# Nanobody design against hypoxic response protein 1

The target is hypoxic response protein 1: MAYVSEVMNTRVVSVPSHEQVTKAAQLMSEHNIGSIPVVDNGQIKGMLTDRDIVLRCVAEGKDPTHVKVGDIMTTGTVYITPHQSVDDAVRMMSYEQIRRLPVVEDGKLAGIISLADLARMRDHTEVAQAICEISKP

Starting nanobody, numbered sequentially along the chain: QVQLVESGGGLVQAGGSLRLSCAASGYSISNYRVGWYRQAPGKERELVAGIRSDGSFKYYADSVKGRFTISRDNAKNTVYLQMNSLKPEDTAVYYCAAVDEYAPGRRYWGQGTQVTVSS

Predicted starting complex, target first:
């Protein structure tokens, strides 16, 4: 049984809550990611997704250079701990329909586990099932 | 907006059972996934069980798998958590939370119900 701490990425791209939405979008583009943790002083505050930007900024006619990440981010997001199993992480991603799950310990962002990174591991059946579940509406 | 009220908490001896209810009002939860979370004093809130809107997928945390069963009754606009073989470490405030699966981005929370498991 593999633990989240053994497979998580500890070099995590994040933004502070006061950052401009434009900067977060640039980071998403540069790193080819659709979600980014929002972190103030090591403390996770939420997640910002490309869908958040579309629905809560662009669709509302707001200027992304004048909107802060903290104003449109998703709060109350689920987290996983470094001590939980990778299987639990995959099931949680399936349930939440997310591809990137923040790993948190004592309120601090410890890493991120992604379905893409797990897909490079040996057991493709579990990841394939998760992809199917995540893709459902 | 959807409003959630938990009920069914209380004091129970180790090995006992409780059934929690999450009653929704304001909107039908037929398009919502609903999860049960728990938070013990000084600990992070953790997702323990979840059910997709159509019931097609159920999530259970490793710590409760085999002991807890989540179910939904869309006609009663209610989600249930059957908790069997309770342990003292299950002691927490239990919250239900709902997310509209067709318009995600906001999680609606209930007020919580206390579950206390004595040894």
């Amino acid at each position: 049984m593999a633990y989240v701490s053994e497979v998580m990425n500890t070099r995590v791209v994040s933004v502070p809550s006061h950052e401009q939405v434009t900067k977060a979008a640039q980071l998403m583009s540069e790193h080819n990611i659709g979600s980014i943790p929002v972190v103030d002083n090591g403390q996770i505050k939420g997640m910002l997704t490309d869908r958040d930007i579309v629905l809560r900024c662009v669709a509302e006619g707001k200027d992304p250079t004048h909107v802060k990440v903290g104003d449109i981010m998703t709060t109350g997001t689920v987290y996983i701990t470094p001590h939980q199993s990778v299987d639990d992480a995959v099931r949680m991603m399936s349930y939440e329909q997310i591809r990137r799950l923040p790993v948190v310990e004592d309120g601090k962002l410890a890493g991120i586990i992604s379905l893409a990174d797990l897909a490079r591991m040996r057991d493709h059946t579990e990841v394939a099932q998760a992809i199917c579940e995540i893709s459902k509406p | 907006q959807v409003q959630l009220v938990e009920s069914g908490g209380g004091l129970v001896q180790a090995g006992g059972s409780l059934r929690l209810s999450c009653a929704a009002s304001g909107y039908s939860i037929s398009n919502y996934r609903v999860g049960w979370y728990r938070q013990a004093p000084g600990k992070e809130r953790e997702l323990v069980a979840g059910i997709r809107s159509d019931g097609s997928f159920k999530y259970y945390a490793d710590s409760v798998k085999g002991r807890f069963t989540i179910s939904r009754d869309n006609a009663k606009n209610t989600v249930y958590l059957q908790m069997n073989s309770l342990k003292p470490e299950d002691t927490a405030v239990y919250y239900c939370a709902a997310v509209d699966e067709y318009a995600p981005g906001r999680r609606y929370w209930g007020q919580g119900t206390q579950v206390t498991v004595s040894s």

All structures and binding changes here are computational predictions rather than experimental observations.

## CDR1 and its partner loops

Round 1 makes the nanobody replacements Arg33→Trp/Gly50→Glu/Phe57→Tyr/Gly105→Asp, and is far inferior by the score to the starting design, our initial reference. No reliable complex emerges, so there are no new contacts to inspect. In the reference, binder Arg33 forms a salt bridge with target Glu96 and hydrogen-bonds to target Gln97. Removing that positive charge while adding two acids may suit this surface poorly.

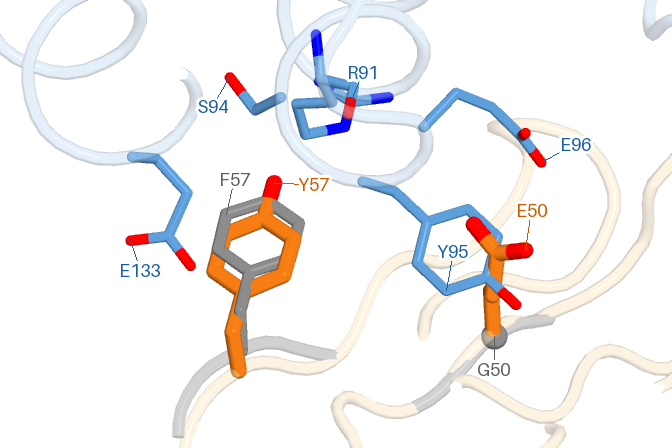
Phe57→Tyr and Gly50→Glu near target Tyr95 and Glu133, with old side chains gray, new ones orange and target residues blue. Dashes in these pictures mark polar contacts in a single prediction; only those that persist from model to model count as bonds in the text.

Round 2 tries Arg33→His/Val34→Met/Gly35→Leu/Tyr59→Leu, and predicted affinity is far lower. The nanobody cannot be placed with confidence. Besides Arg33, it gives up Tyr59, which lies against target Arg91, Met92 and Tyr95 and hydrogen-bonds to Asp88. Either loss could matter.

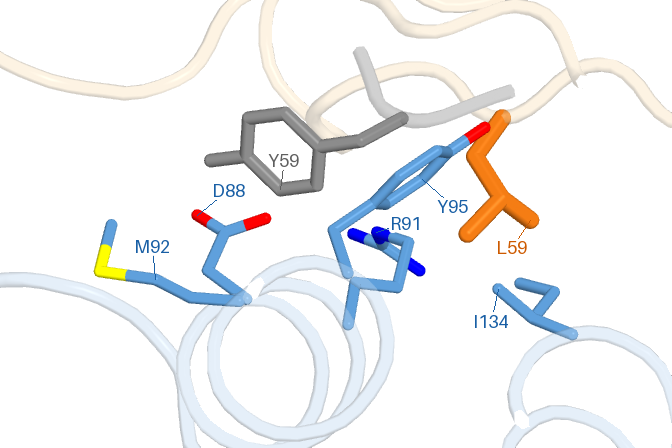
Tyr59→Leu beside target Asp88, Arg91, Met92 and Tyr95.

Round 3, Arg33→Leu/Arg52→Lys/Tyr59→Glu/Gly105→Met, is far inferior by the score. Its binding mode is uncertain, but leucine cannot keep the salt bridge to target Glu96, and binder Glu59 would bring a negative charge near target Asp88.

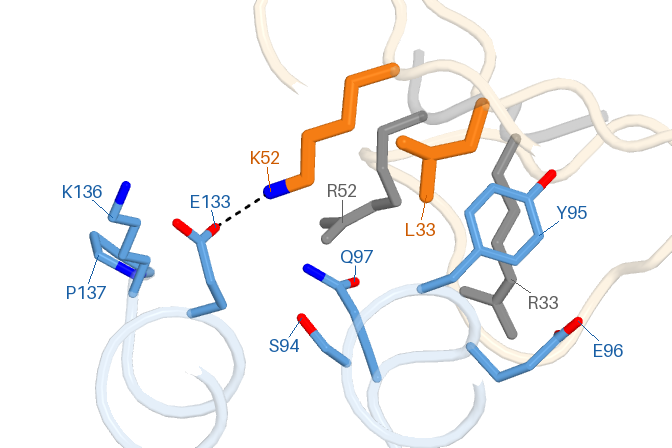
Arg52→Lys and Arg33→Leu with target Tyr95, Glu96, Gln97 and Glu133.

With Arg33→Leu/Arg107→Asn in round 4, predicted affinity is far lower, again without a dependable complex. Both binder arginines pair with target Glu96 in the reference, so stripping that acid of its partners is a plausible cause. The starting design remains the reference.

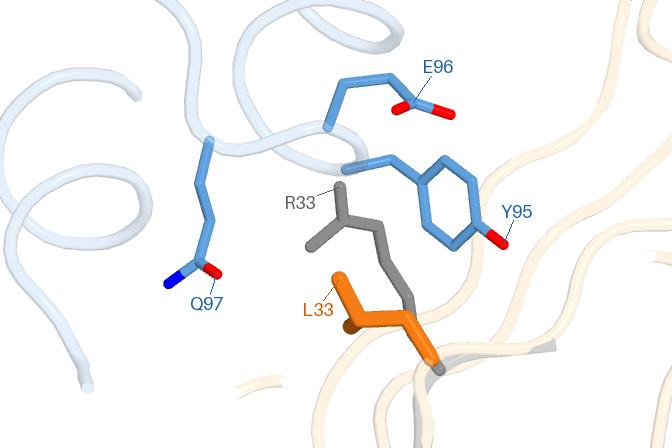
Arg33→Leu beside target Tyr95, Glu96 and Gln97.

## CDR2 and the middle of CDR3

Round 5 introduces Phe57→Arg/Ala103→Lys/Gly105→Arg/Arg106→Tyr and is superior by the score. Where binder Phe57 rests against target Glu133, Arg57 forms a salt bridge. Binder Gly105 offers only a backbone hydrogen bond to target Arg56, whereas Arg105 lies along target Arg56 and Ile72, donates hydrogen bonds to the backbone of Asp71 and Met73, and pairs its main chain with Thr75 and Gly76.

Arginine suits backbone carbonyls, which may outweigh repulsion from target Arg56. Binder Tyr106 also removes a positive charge near that residue, while Lys103 makes no lasting contact. The credit cannot be divided, and all four enter the new reference.

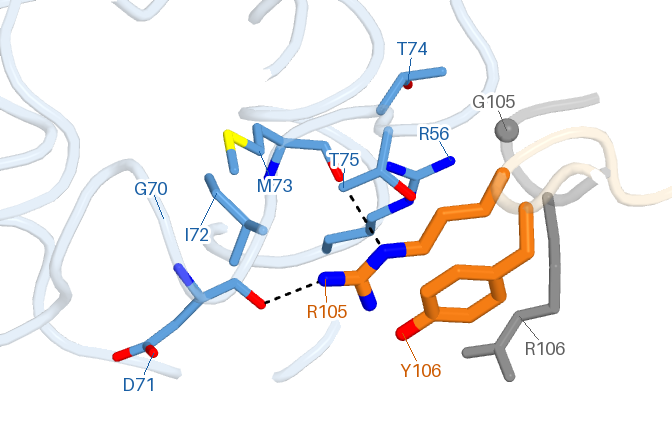
Gly105→Arg and Arg106→Tyr with target Arg56 and the Gly70 to Thr75 stretch.

Round 6 tests Ile51→Val/Arg57→Tyr/Tyr59→Arg/Tyr106→Asp, giving far lower predicted affinity. Binder Arg59 gains a salt bridge to target Asp88, and binder Asp106 a hydrogen bond to target Thr75. However, binder position 57 loses its salt bridge, position 51 its backbone bond to target Tyr95, and Arg105 its hold on target Ile72 and Met73. The new polar contacts apparently fail to compensate.

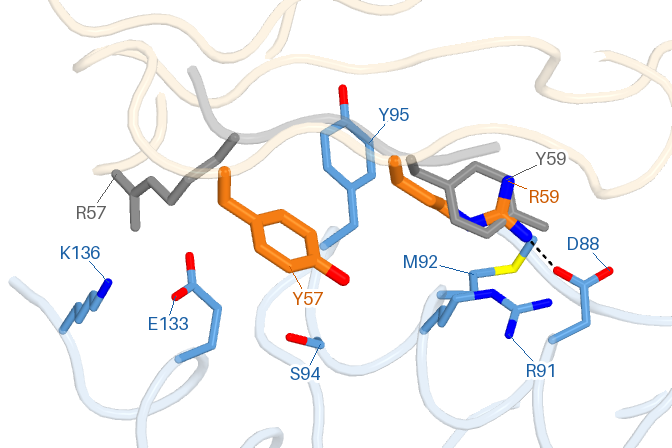
Tyr59→Arg and Arg57→Tyr near target Asp88, Tyr95 and Glu133.

In round 7, Arg52→Tyr/Lys58→Arg/Tyr59→Phe/Arg105→Phe leaves predicted affinity about unchanged, and the reference stays. The nanobody shifts, with its Phe105 settling against target Arg51, Asp52, Leu55 and Arg56. Binder Tyr52 and Phe59 lose their predecessors' hydrogen bonds but still press on target Tyr95. Aromatic packing may offset the polar losses, and the hydroxyl at position 59 looks dispensable in this combination.

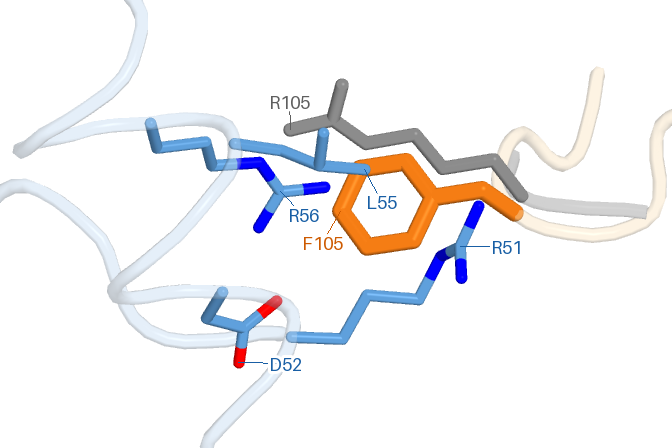
Arg105→Phe with target Arg51, Asp52, Leu55 and Arg56.

## Around target Gln97 and Thr75

Round 8 brings Val99→Thr/Pro104→Arg, and predicted affinity is higher. Binder Pro104 only grazes the target, while Arg104 reaches target Gln97, packing against it and forming a hydrogen bond. Binder Arg33 also gains hydrogen bonds nearby. Thr99 has no stable contact, so Arg104 is the more visible explanation, though it is not tested alone. Both replacements carry forward.

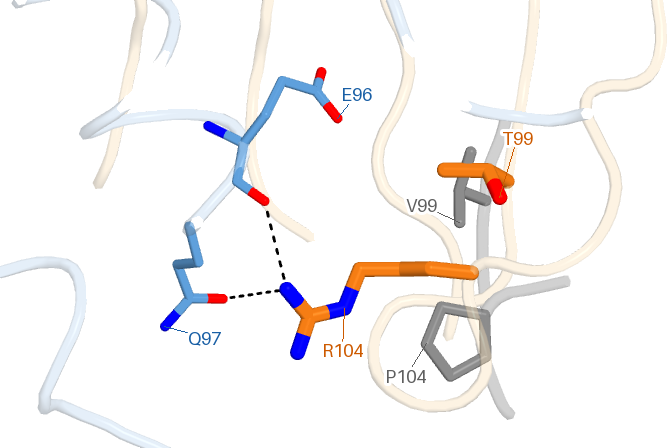
Pro104→Arg and Val99→Thr with target Glu96 and Gln97.

Round 9, Tyr102→Ser/Arg105→Gly, is inferior by the score. Binder Ser102 loses the tyrosine's contact with target Pro137, and Gly105 gives up the arginine's packing and hydrogen bonds. Binder Tyr106 picks up bonds to target Gly76 and Glu96, which may soften the loss.

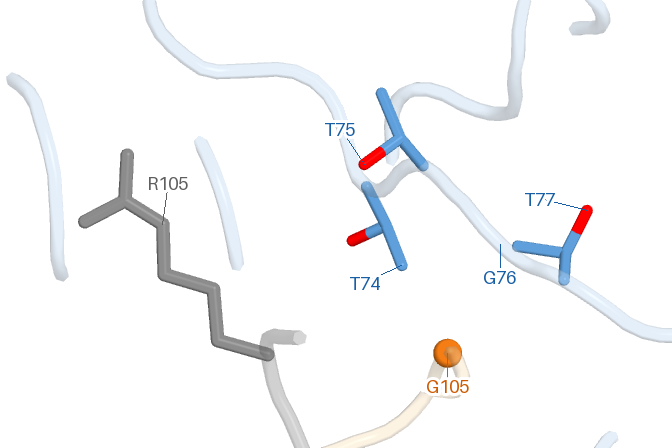
Arg105→Gly beside target Thr74, Thr75, Gly76 and Thr77.

For Arg52→Ser/Arg105→Ile in round 10, predicted affinity is far lower. In the reference, binder Arg52 bonds to the backbone of target Ser94 and Tyr95 and pairs with Glu133, whereas serine hardly reaches Tyr95. Binder Ile105 touches target Leu55 and Arg56, but its side chain cannot donate hydrogen bonds. Two anchors probably weaken together.

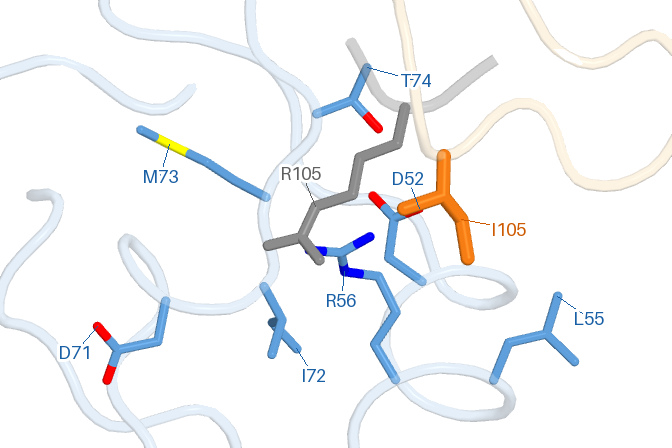
Arg105→Ile near target Leu55, Arg56, Asp71 and Met73.

Round 11 combines Tyr59→Gly/Arg104→Lys and is far inferior by the score. No trustworthy complex is obtained. Glycine removes the ring that covers target Arg91, Met92 and Tyr95, while lysine keeps the charge but may not reproduce arginine's contact with target Gln97.

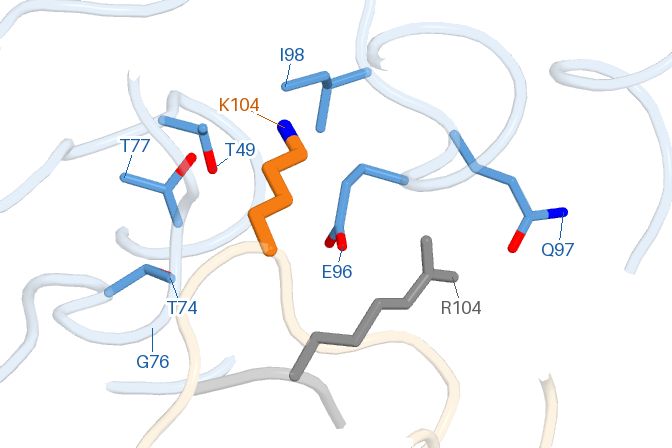
Arg104→Lys with target Gly76, Glu96 and Gln97.

Round 12 uses Arg104→Ser/Tyr106→Ser, and predicted affinity is much lower. Binder Ser104 no longer reaches target Gln97, and the neighboring binder Arg105 comes away from target Arg56. Tyr106 has little contact to lose, although it might help shape the loop.

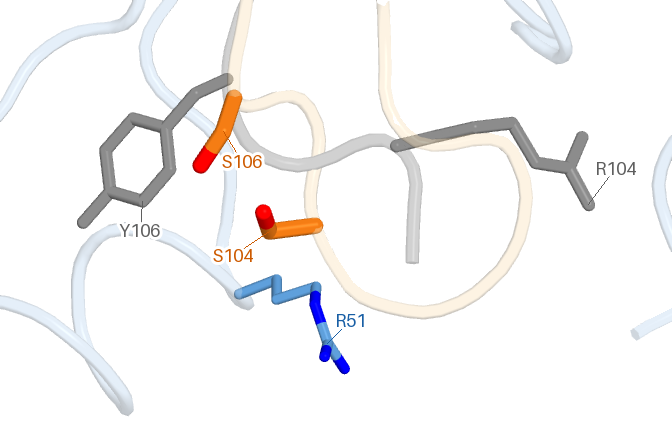
Arg104→Ser and Tyr106→Ser with target Arg51.

Round 13, Val34→Ile/Arg52→Met, is far inferior by the score, leaving the round 8 design as the reference. Binder Ile34 gains a backbone hydrogen bond to target Tyr95. Binder Met52 still leans on that tyrosine but loses arginine's hydrogen bonds and its salt bridge to target Glu133. Since tyrosine is tolerated at position 52 in round 7, a large, flat group may matter more than charge alone.

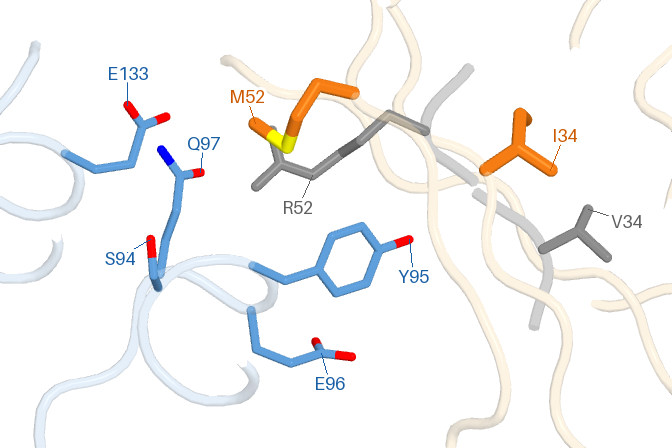
Arg52→Met and Val34→Ile near target Ser94, Tyr95 and Glu133.

## CDR3 along target Gly76

With Tyr32→Leu/Arg107→Met, round 14 is superior by the score and becomes the reference. Binder Met107 gives up a salt bridge to target Glu96, lies against Gly76 and Thr77, and bonds through its backbone to Thr75. Binder Arg104 takes over the salt bridge and pairs its main chain with target Thr75 and Gly76. Unlike in round 4, Glu96 still has arginine partners, which may make the exchange affordable. Binder position 32 has no persistent contact before or after, but an indirect contribution remains possible.

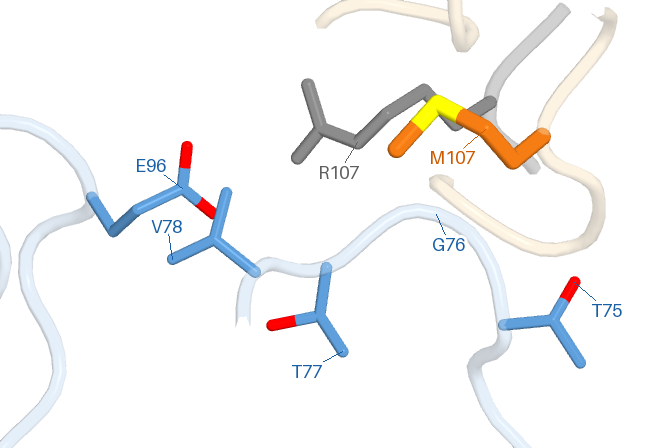
Arg107→Met beside target Thr75, Gly76, Thr77 and Glu96.

Round 15 applies Arg104→Pro/Arg105→Gly, restoring two starting residues, and predicted affinity is far lower. Proline, with neither a charge nor a backbone NH, loses the salt bridge and the main-chain pairing. Glycine retains only a backbone bond to target Thr75. This supports the joint importance of the two arginines, and the reference stands.

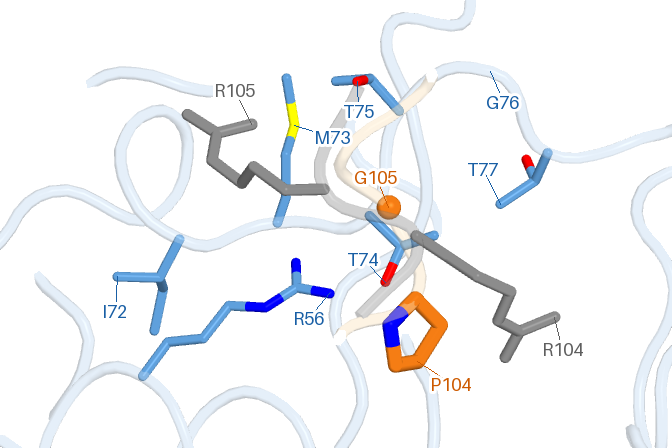
Arg105→Gly and Arg104→Pro with target Arg56 and the Ile72 to Thr77 stretch.

## The whole interface

The best design comes from round 14, with far higher predicted affinity than the start. It carries Tyr32→Leu/Phe57→Arg/Val99→Thr/Ala103→Lys/Pro104→Arg/Gly105→Arg/Arg106→Tyr/Arg107→Met.

Its sequence: QVQLVESGGGLVQAGGSLRLSCAASGYSISNLRVGWYRQAPGKERELVAGIRSDGSRKYYADSVKGRFTISRDNAKNTVYLQMNSLKPEDTAVYYCAATDEYKRRYMYWGQGTQVTVSS

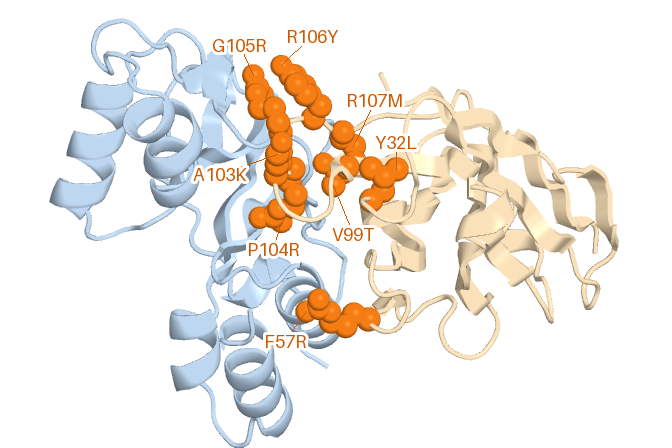
The final complex, with the target pale blue, the binder pale orange and side chains that differ from the start as orange spheres.

The predictions favor a CDR3 that runs along the target backbone at Thr75 and Gly76. Binder Arg104 pairs with target Glu96, binder Arg105 reaches the carbonyls of target Gly70, Asp71 and Met73, and binder position 107 can supply uncharged packing. Elsewhere, they favor binder Arg33 facing target Glu96 and binder Arg57 facing target Glu133. Around target Tyr95, they favor an aromatic ring at binder position 59 and a large, flat-ended side chain such as arginine at 52.

Designs fare poorly when they remove Arg33, lose the ring at 59, or put shorter, nonaromatic side chains in place of the arginines at 52, 104 or 105. Because every round changes several residues, these preferences are inferred from combinations.